# Fitting a minibinder around a tryptophan on a UPF0303 protein

A tryptophan sits on a helix of AciX9_2223, a UPF0303 protein from Acidobacteriaceae, close to an arginine and a lysine. Our 93-residue minibinder covers this patch and the neighboring loops. Every structure and binding effect here comes from computation, with nothing measured in the lab.

Target: MGLQDDLDVIAKQEKALQFESFGADTAWEVGCSLREQAMRRAAVMTFEIQVAGRVLFHAVTHNPPAGQADWIRRKRNTVMRFGRASYAMGLQLELEKKTIEERHGLTLADYALHGGGFPIVLRGTGYVGSVVASGLTQREDHAMVVTALGEALGTAVVGLG

Starting design: LLALLKVVTDSTTLDEIEDDIVQLARDNGYEVKNRSDLEPVDNGDGTFSYVADLYVVRISDPKLRYYSANVRIDFDDDGLAHITISVLGEVEV

The predicted pose of the binder on its target:
């Protein structure tokens, strides 16, 4: 599969995974799905869901290394800045063969270009928050988030494969 | 140092490199259970390497004990990726 094919799939996921509302109960449902997915795999992971500047969910599986919280922050910053999945931003820059500094004037110290961050979008409002997972490969981190969001919506969503 | 695992691949994308890391571990009896995202390291000569920290388990271990490890990826003059995983010591998770 090529980088553009993956970008096209992620764009479909972003369009399909939009909510009528997203509050604390929805965040709990999504977060518990993420935690359950990670525990089933014995994976060591960190998760965060933030809406309108409020952290509505935060959890770890096992005891992740202390630095993993910084990856959560960097992935959240990317989703917040671009309103797109962090995986999509990373793949786009990889396709263009450009650094985030060259293309956007931003720094890797504050932004992550790895999958695992996904925008929370409300129909009729737009971007309101982020769902972030970190701890496995970028493709796996991204896929876990998409799975959890699809479950909350009751929607089958095209996967990356 | 409990183990030193190495492979050379022709992978070029981040996803391919991440898959190579997982496969190198598996081929040597380990599963990756945690990884930091890959960080570029400027070698000071116009080339870059990538590093990350890992937690791995031995596939055959019924107690599922976790070990810290790290990975480093260097690219040679032919553009091939040289991937090294160093398995360090047991960690409590």
């Amino acid at each position: 599969m090529g980088l553009q094919d993956d970008l096209d799939v992620i764009a479909k996921q972003e369009k399909a995974l939009q909510f009528e509302s997203f509050g604390a109960d929805t965040a709990w449902e999504v977060g518990c799905s993420l935690r359950e997915q990670a525990m089933r795999r014995a994976a060591v992971m960190t998760f965060e869901i933030q809406v309108a500047g409020r952290v509505l969910f935060h959890a770890v599986t096992h005891n992740p290394p202390a630095g993993q919280a910084d990856w959560i922050r960097r992935k959240r910053n990317t989703v917040m800045r671009f309103g797109r999945a962090s995986y999509a931003m990373g793949l786009q820059l990889e396709l263009e063969k450009k650094t985030i500094e060259e293309r956007h004037g931003l720094t890797l110290a504050d932004y992550a270009l790895h999958g695992g961050g996904f925008p929370i979008v409300l129909r009729g409002t737009g971007y309101v928050g982020s769902v972030v997972a970190s701890g496995l490969t970028q493709r796996e981190d991204h896929a876990m988030v998409v799975t959890a969001l699809g479950e909350a919506l009751g929607t089958a969503v095209v996967g990356l494969g | 140092l409990l183990a030193l695992l190495k492979v050379v691949t022709d992978s070029t994308t981040l996803d391919e490199i991440e898959d190579d890391i997982v496969q190198l571990a598996r081929d040597n009896g380990y599963e990756v259970k945690n990884r930091s995202d890959l960080e570029p390291v400027d070698n000071g000569d116009g080339t870059f390497s990538y590093v990350a920290d890992l937690y791995v388990v031995r596939i055959s271990d019924p107690k599922l004990r976790y070990y810290s490890a790290n990975v480093r990826i260097d690219f040679d003059d032919d553009g091939l990726a040289h991937i090294t995983i160093s398995v360090l010591g047991e960690v409590e998770v």

Each round mutates the binder and is compared with the best design so far, initially the starting design.

## Round 1: N34M

Can methionine replace asparagine in strand 2?

Prediction: N34M ranks far worse. Asparagine hydrogen-bonds to the target's Q68 and V44 backbone, and lies against V44 and P65. Nonpolar methionine keeps only the P65 contact, and the binder shifts.

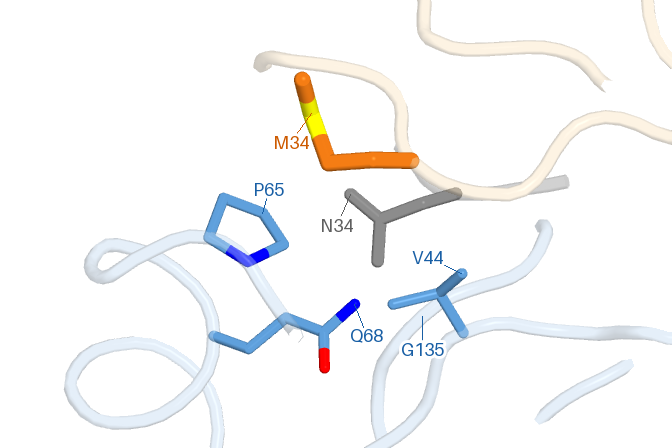
N34M near target V44, P65 and Q68, with the old side chain gray, the new one orange and target residues blue. The close-ups each come from a single predicted structure, whose polar contacts are dashed; the description keeps to bonds found in a majority of the models.

## Round 2: L14Y, N34Q, S36R

What do larger side chains do in helix 1, strand 2 and the following loop?

Prediction: The variant is far less likely to bind, by the model. No reliable pose emerges. L14 had rested on the target's H114 and Q138, and S36 on W71, the tryptophan. Crowding is plausible, but no single mutation can be blamed.

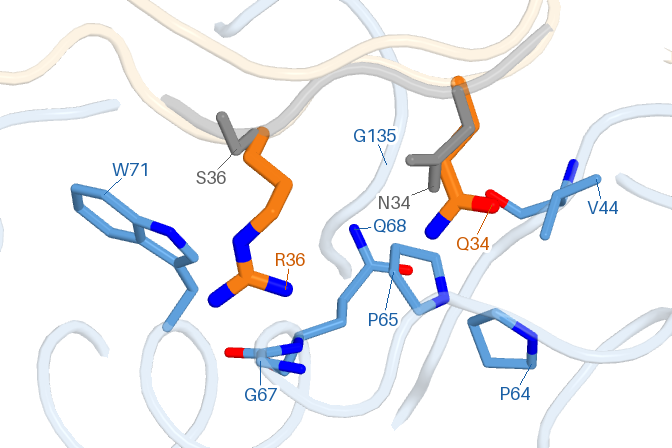
N34Q and S36R, overlaid on the earlier pose, near target V44, Q68 and W71.

## Round 3: D15K, K33E, L38I

How do two charge reversals and a leucine isomer fare?

Prediction: They score far below the starting design. The model cannot place the binder confidently. D15K removes the acid that paired with target R139, a possible cause. K33 had bonded to the target's R41 backbone, while L38 only grazed H114.

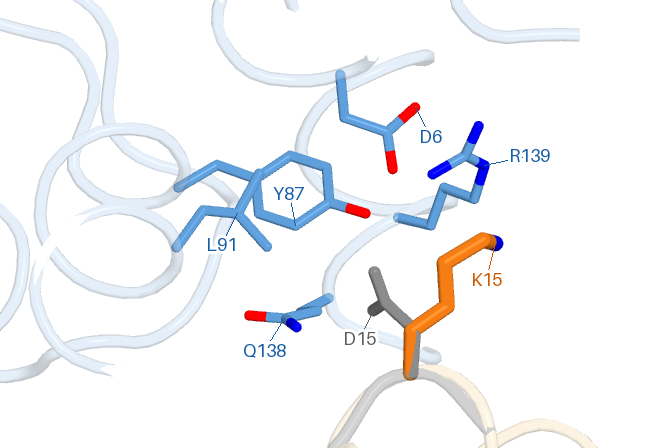
D15K, overlaid on the earlier pose, near target D6, Y87 and R139.

## Round 4: V93Y

Can the binder end in an aromatic residue?

Prediction: V93Y underperforms badly in silico. Valine nestles against the target's V44 and H62. With tyrosine the pose becomes uncertain, suggesting the ring is too bulky here.

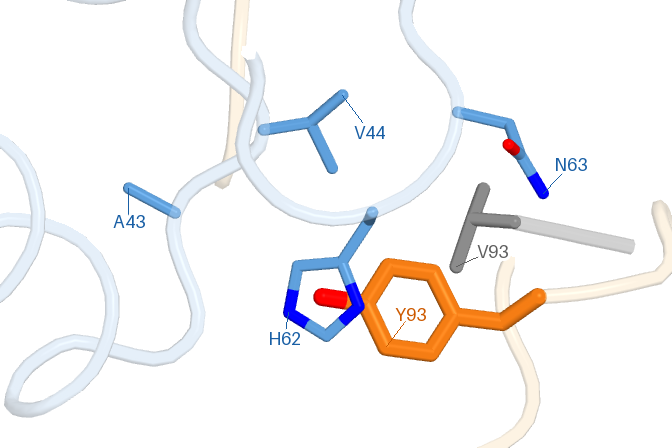
V93Y, overlaid on the earlier pose, near target V44 and H62.

## Round 5: N34M, R35M, Y55F

What if strands 2 and 3 become more hydrophobic together?

Prediction: This combination ranks better, and all three mutations carry forward. M34 gives up asparagine's hydrogen bonds but packs against the target's V44, P65 and W71. F55 covers V44 and P65 as tyrosine did, and M35 retains the backbone bond to target G135.

Since N34M alone ranked far worse, context matters. Its companions may help it settle into a nonpolar cluster, though their contributions cannot be separated.

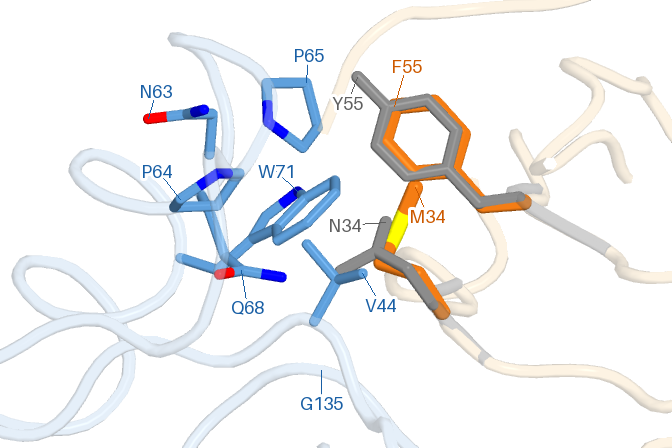
N34M and Y55F near target V44, P65 and W71.

## Round 6: L14V, K33E, E39R

What follows from a shorter helix residue and two flipped charges?

Prediction: The design ranks far worse. It has no dependable pose. E39 had formed a salt bridge with target R74, which arginine would probably repel. L14's packing on target Q138 and K33's bond to R41 are also at stake.

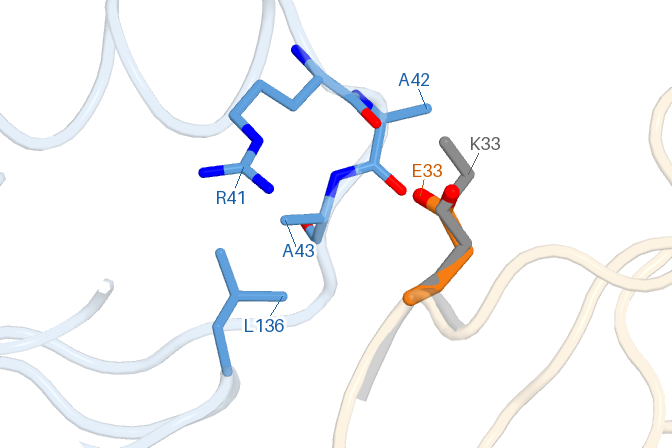
K33E, overlaid on the earlier pose, near target R41 and A42.

## Round 7: D15E, E18D, S36R

Can the helix 1 acids trade lengths while the loop gains an arginine?

Prediction: The result scores far below the best design so far. E15 still pairs with target R139 but loses the hydrogen bonds to Y87 and Q138. The shorter D18 drops its bonds to the target's H114 and Q138, while R36 stays against W71. Reach may matter as much as charge.

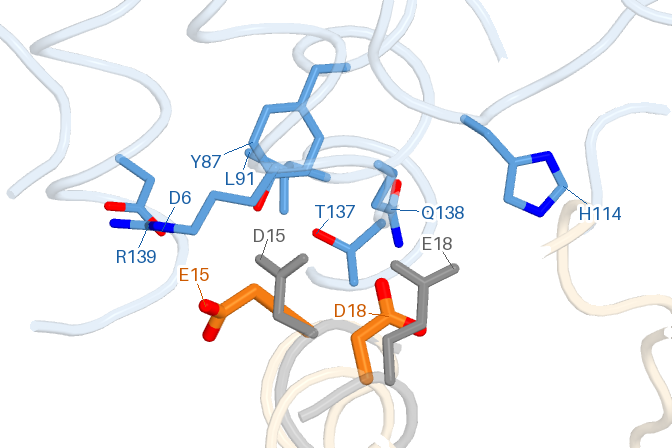
D15E and E18D near target Y87, H114, Q138 and R139.

## Round 8: D15G, M34Q, F55Y

How about glycine in the helix and more polar strands?

Prediction: By the model, binding is much less likely. Q34 bonds to target Q68 but leaves W71, and Y55 packs as phenylalanine did. Glycine forfeits D15's salt bridge and hydrogen bonds and may loosen the helix, making it a likely contributor.

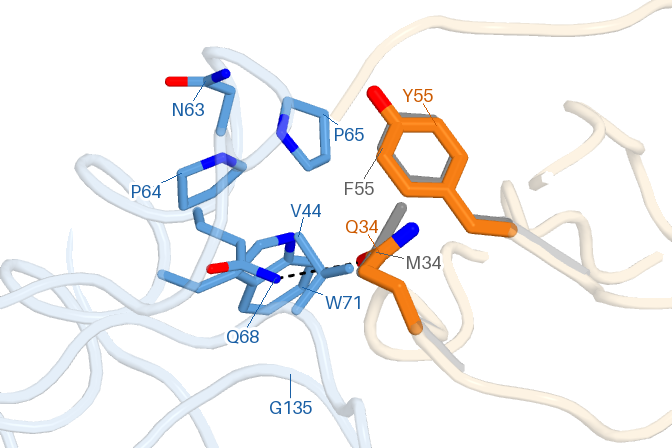
M34Q and F55Y near target V44, P65, Q68 and W71.

## Round 9: L14N, D15E, P40M

What happens when two helix neighbors change along with a loop proline?

Prediction: In silico, the trio underperforms by a wide margin. N14 loses the backbone bond to target E94. E15 holds the target's R139 and Y87 but releases Q138, and M40 abandons proline's contact with L108. These losses may add up.

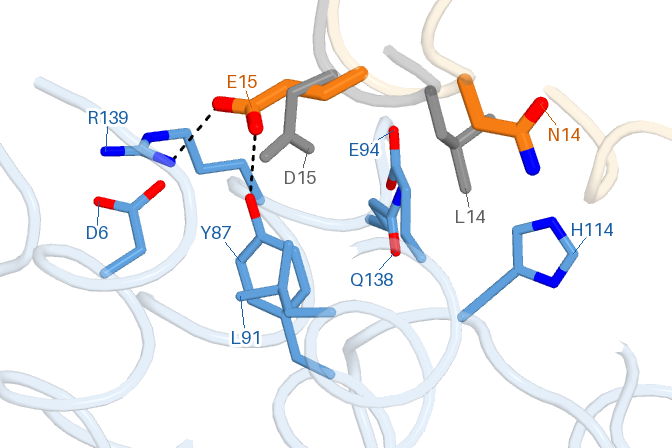
D15E and L14N near target Y87, E94, Q138 and R139.

## Round 10: K33S, F55W, V93Y

Can a small serine accompany two larger rings?

Prediction: This variant ranks far worse. The binder adopts a different pose. S33 has no lasting contact, W55 leaves the target's V44 and P65 for W71 and H114, and Y93 moves from H62 to that same region. New contacts need not make a better interface.

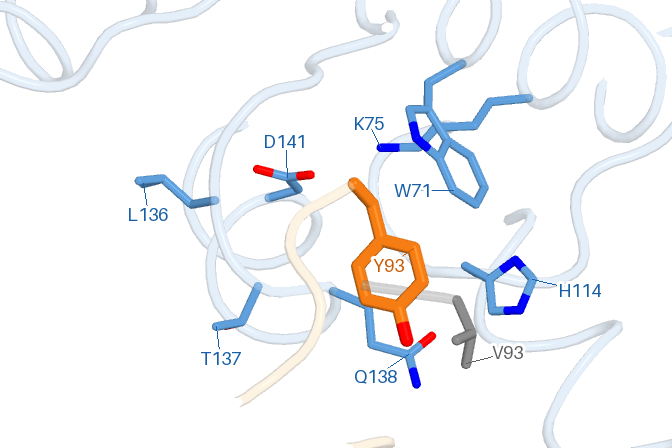
V93Y near target W71, H114 and Q138, with the old binder overlaid on the new pose.

## Round 11: K33Q

Will neutral glutamine serve in strand 2?

Prediction: K33Q scores below the best design so far. It keeps the bonds to the target's R41 and V44 backbone and trades packing on A42 for a hydrogen bond. Lysine's charge or long aliphatic stem may be what is missing.

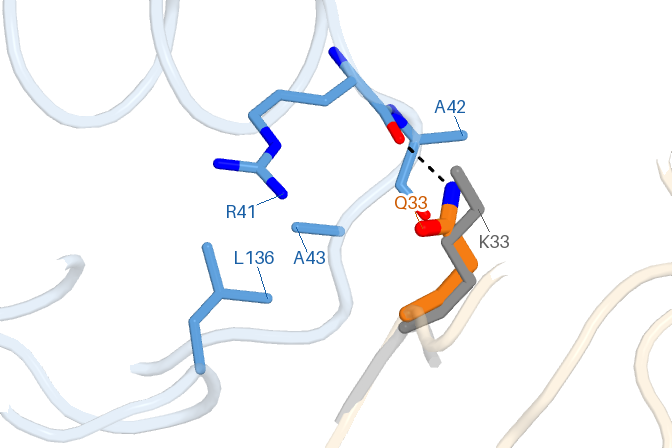
K33Q near target R41 and A42.

## Round 12: S36D

What does another acid do in the loop after strand 2?

Prediction: S36D outperforms the best design so far in silico, and is kept. Aspartate only brushes target W71, where serine packed. Binder L38 gains a backbone hydrogen bond to target H114, while L14 slips off Q138. Negative charge may suit the target's nearby R74 and K75, but D36 forms no salt bridge, so this is conjecture.

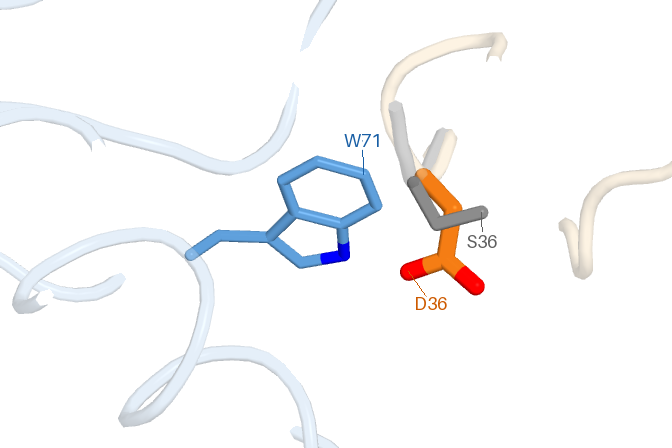
S36D beside target W71.

## Round 13: K33I

Could a branched hydrophobic residue stand in for lysine?

Prediction: K33I is less likely to bind, by the model. Isoleucine packs against the target's A42 and V44 and keeps the backbone pairing, but cannot hydrogen-bond to R41. Glutamine kept that bond and also ranked worse, so lysine probably offers something more.

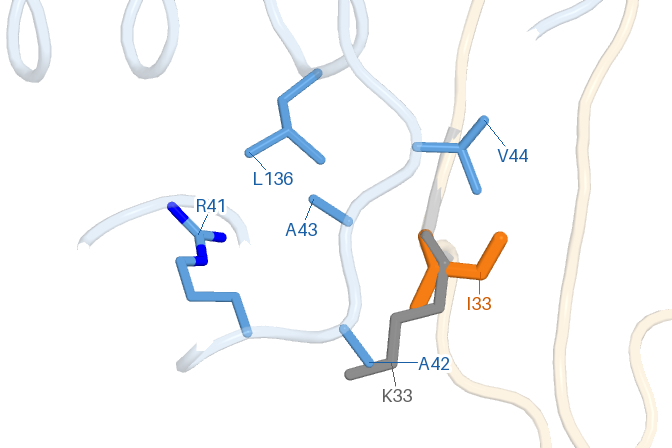
K33I near target R41, A42 and V44.

## Round 14: V22P

How does helix 1 take a proline?

Prediction: V22P scores far below the best design so far. Proline sits closer to target T137 than valine did, but binder D15 loses its packing on Q138. Lacking a backbone NH, proline probably distorts the helix.

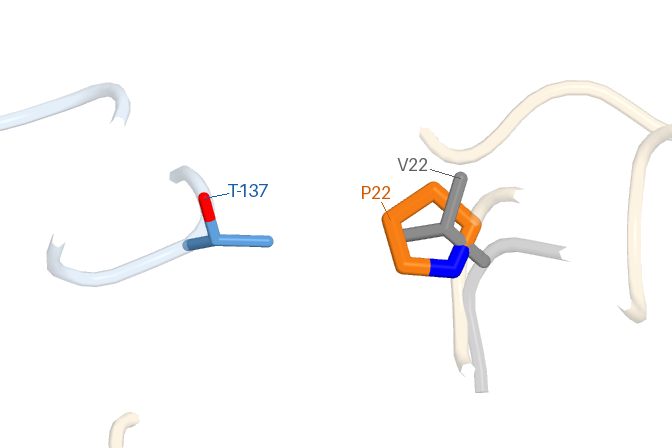
V22P beside target T137.

## Round 15: M34I, F55I, G89K

What about isoleucines in strands 2 and 3, with lysine in strand 5?

Prediction: The set ranks far worse. Its placement is uncertain. Isoleucines may cover the target's V44 and P65 poorly compared with flexible methionine and flat phenylalanine. G89 had no stable target contact, but replacing it could strain the fold.

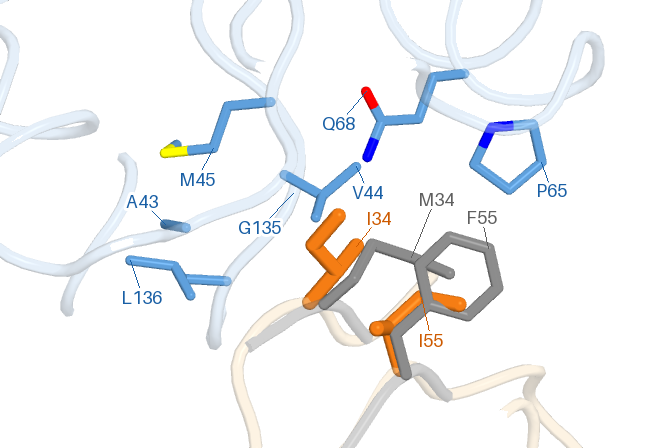
M34I and F55I, overlaid on the earlier pose, near target V44 and P65.

## Round 16: K33Y, E39Q, Y66D

What if a strand gains a tyrosine, one loop loses an acid and another gains one?

Prediction: The design underperforms heavily in silico. No convincing pose is found. K33Y replaces the lysine facing target R41, E39Q removes the charge paired with R74, and Y66D removes a ring that touched A42, V44 and H62. Any of these could contribute.

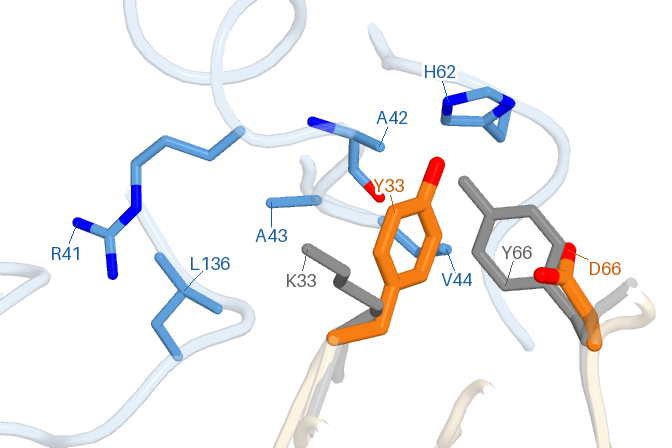
K33Y and Y66D, overlaid on the earlier pose, near target R41, V44 and H62.

## The final design

The best design, from round 12, carries N34M, R35M, S36D and Y55F. It ranks far better than the start, and its interface is predicted with confidence.

Final design: LLALLKVVTDSTTLDEIEDDIVQLARDNGYEVKMMDDLEPVDNGDGTFSYVADLFVVRISDPKLRYYSANVRIDFDDDGLAHITISVLGEVEV

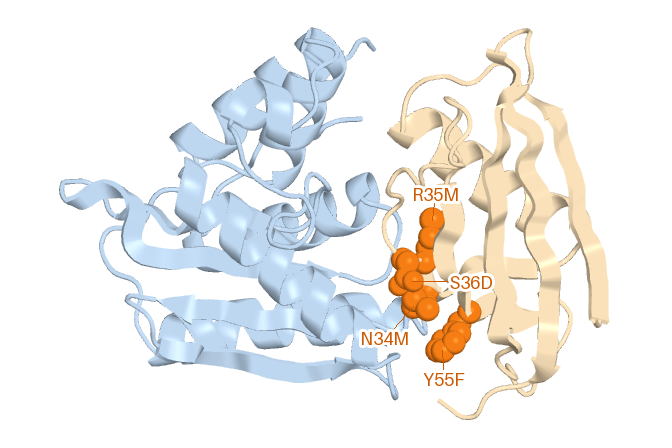
The final complex, target pale blue and binder pale orange, with changed side chains as orange spheres.

## What this target wants

The predictions favor nonpolar cover for the target's V44 and P65, supplied by M34 and F55 in the company of M35. Backbone bonds from binder positions 33 and 35 hold strand 2 against target V44 and G135. Lysine is preferred at 33 and compact valine at 93, with Y66 bonding to target A42 and H62.

Elsewhere, the model favors acids. Binder D15 pairs with target R139, E18 bonds to the Q138 backbone, and D37 and E39 meet K75 and R74 while resting on W71. Aspartate also suits position 36.

The predictions argue against proline at 22, tyrosine at 93 and N34M on its own. Reversing interface charges or resizing the helix acids also looks risky, although those mutations were only tried in combinations.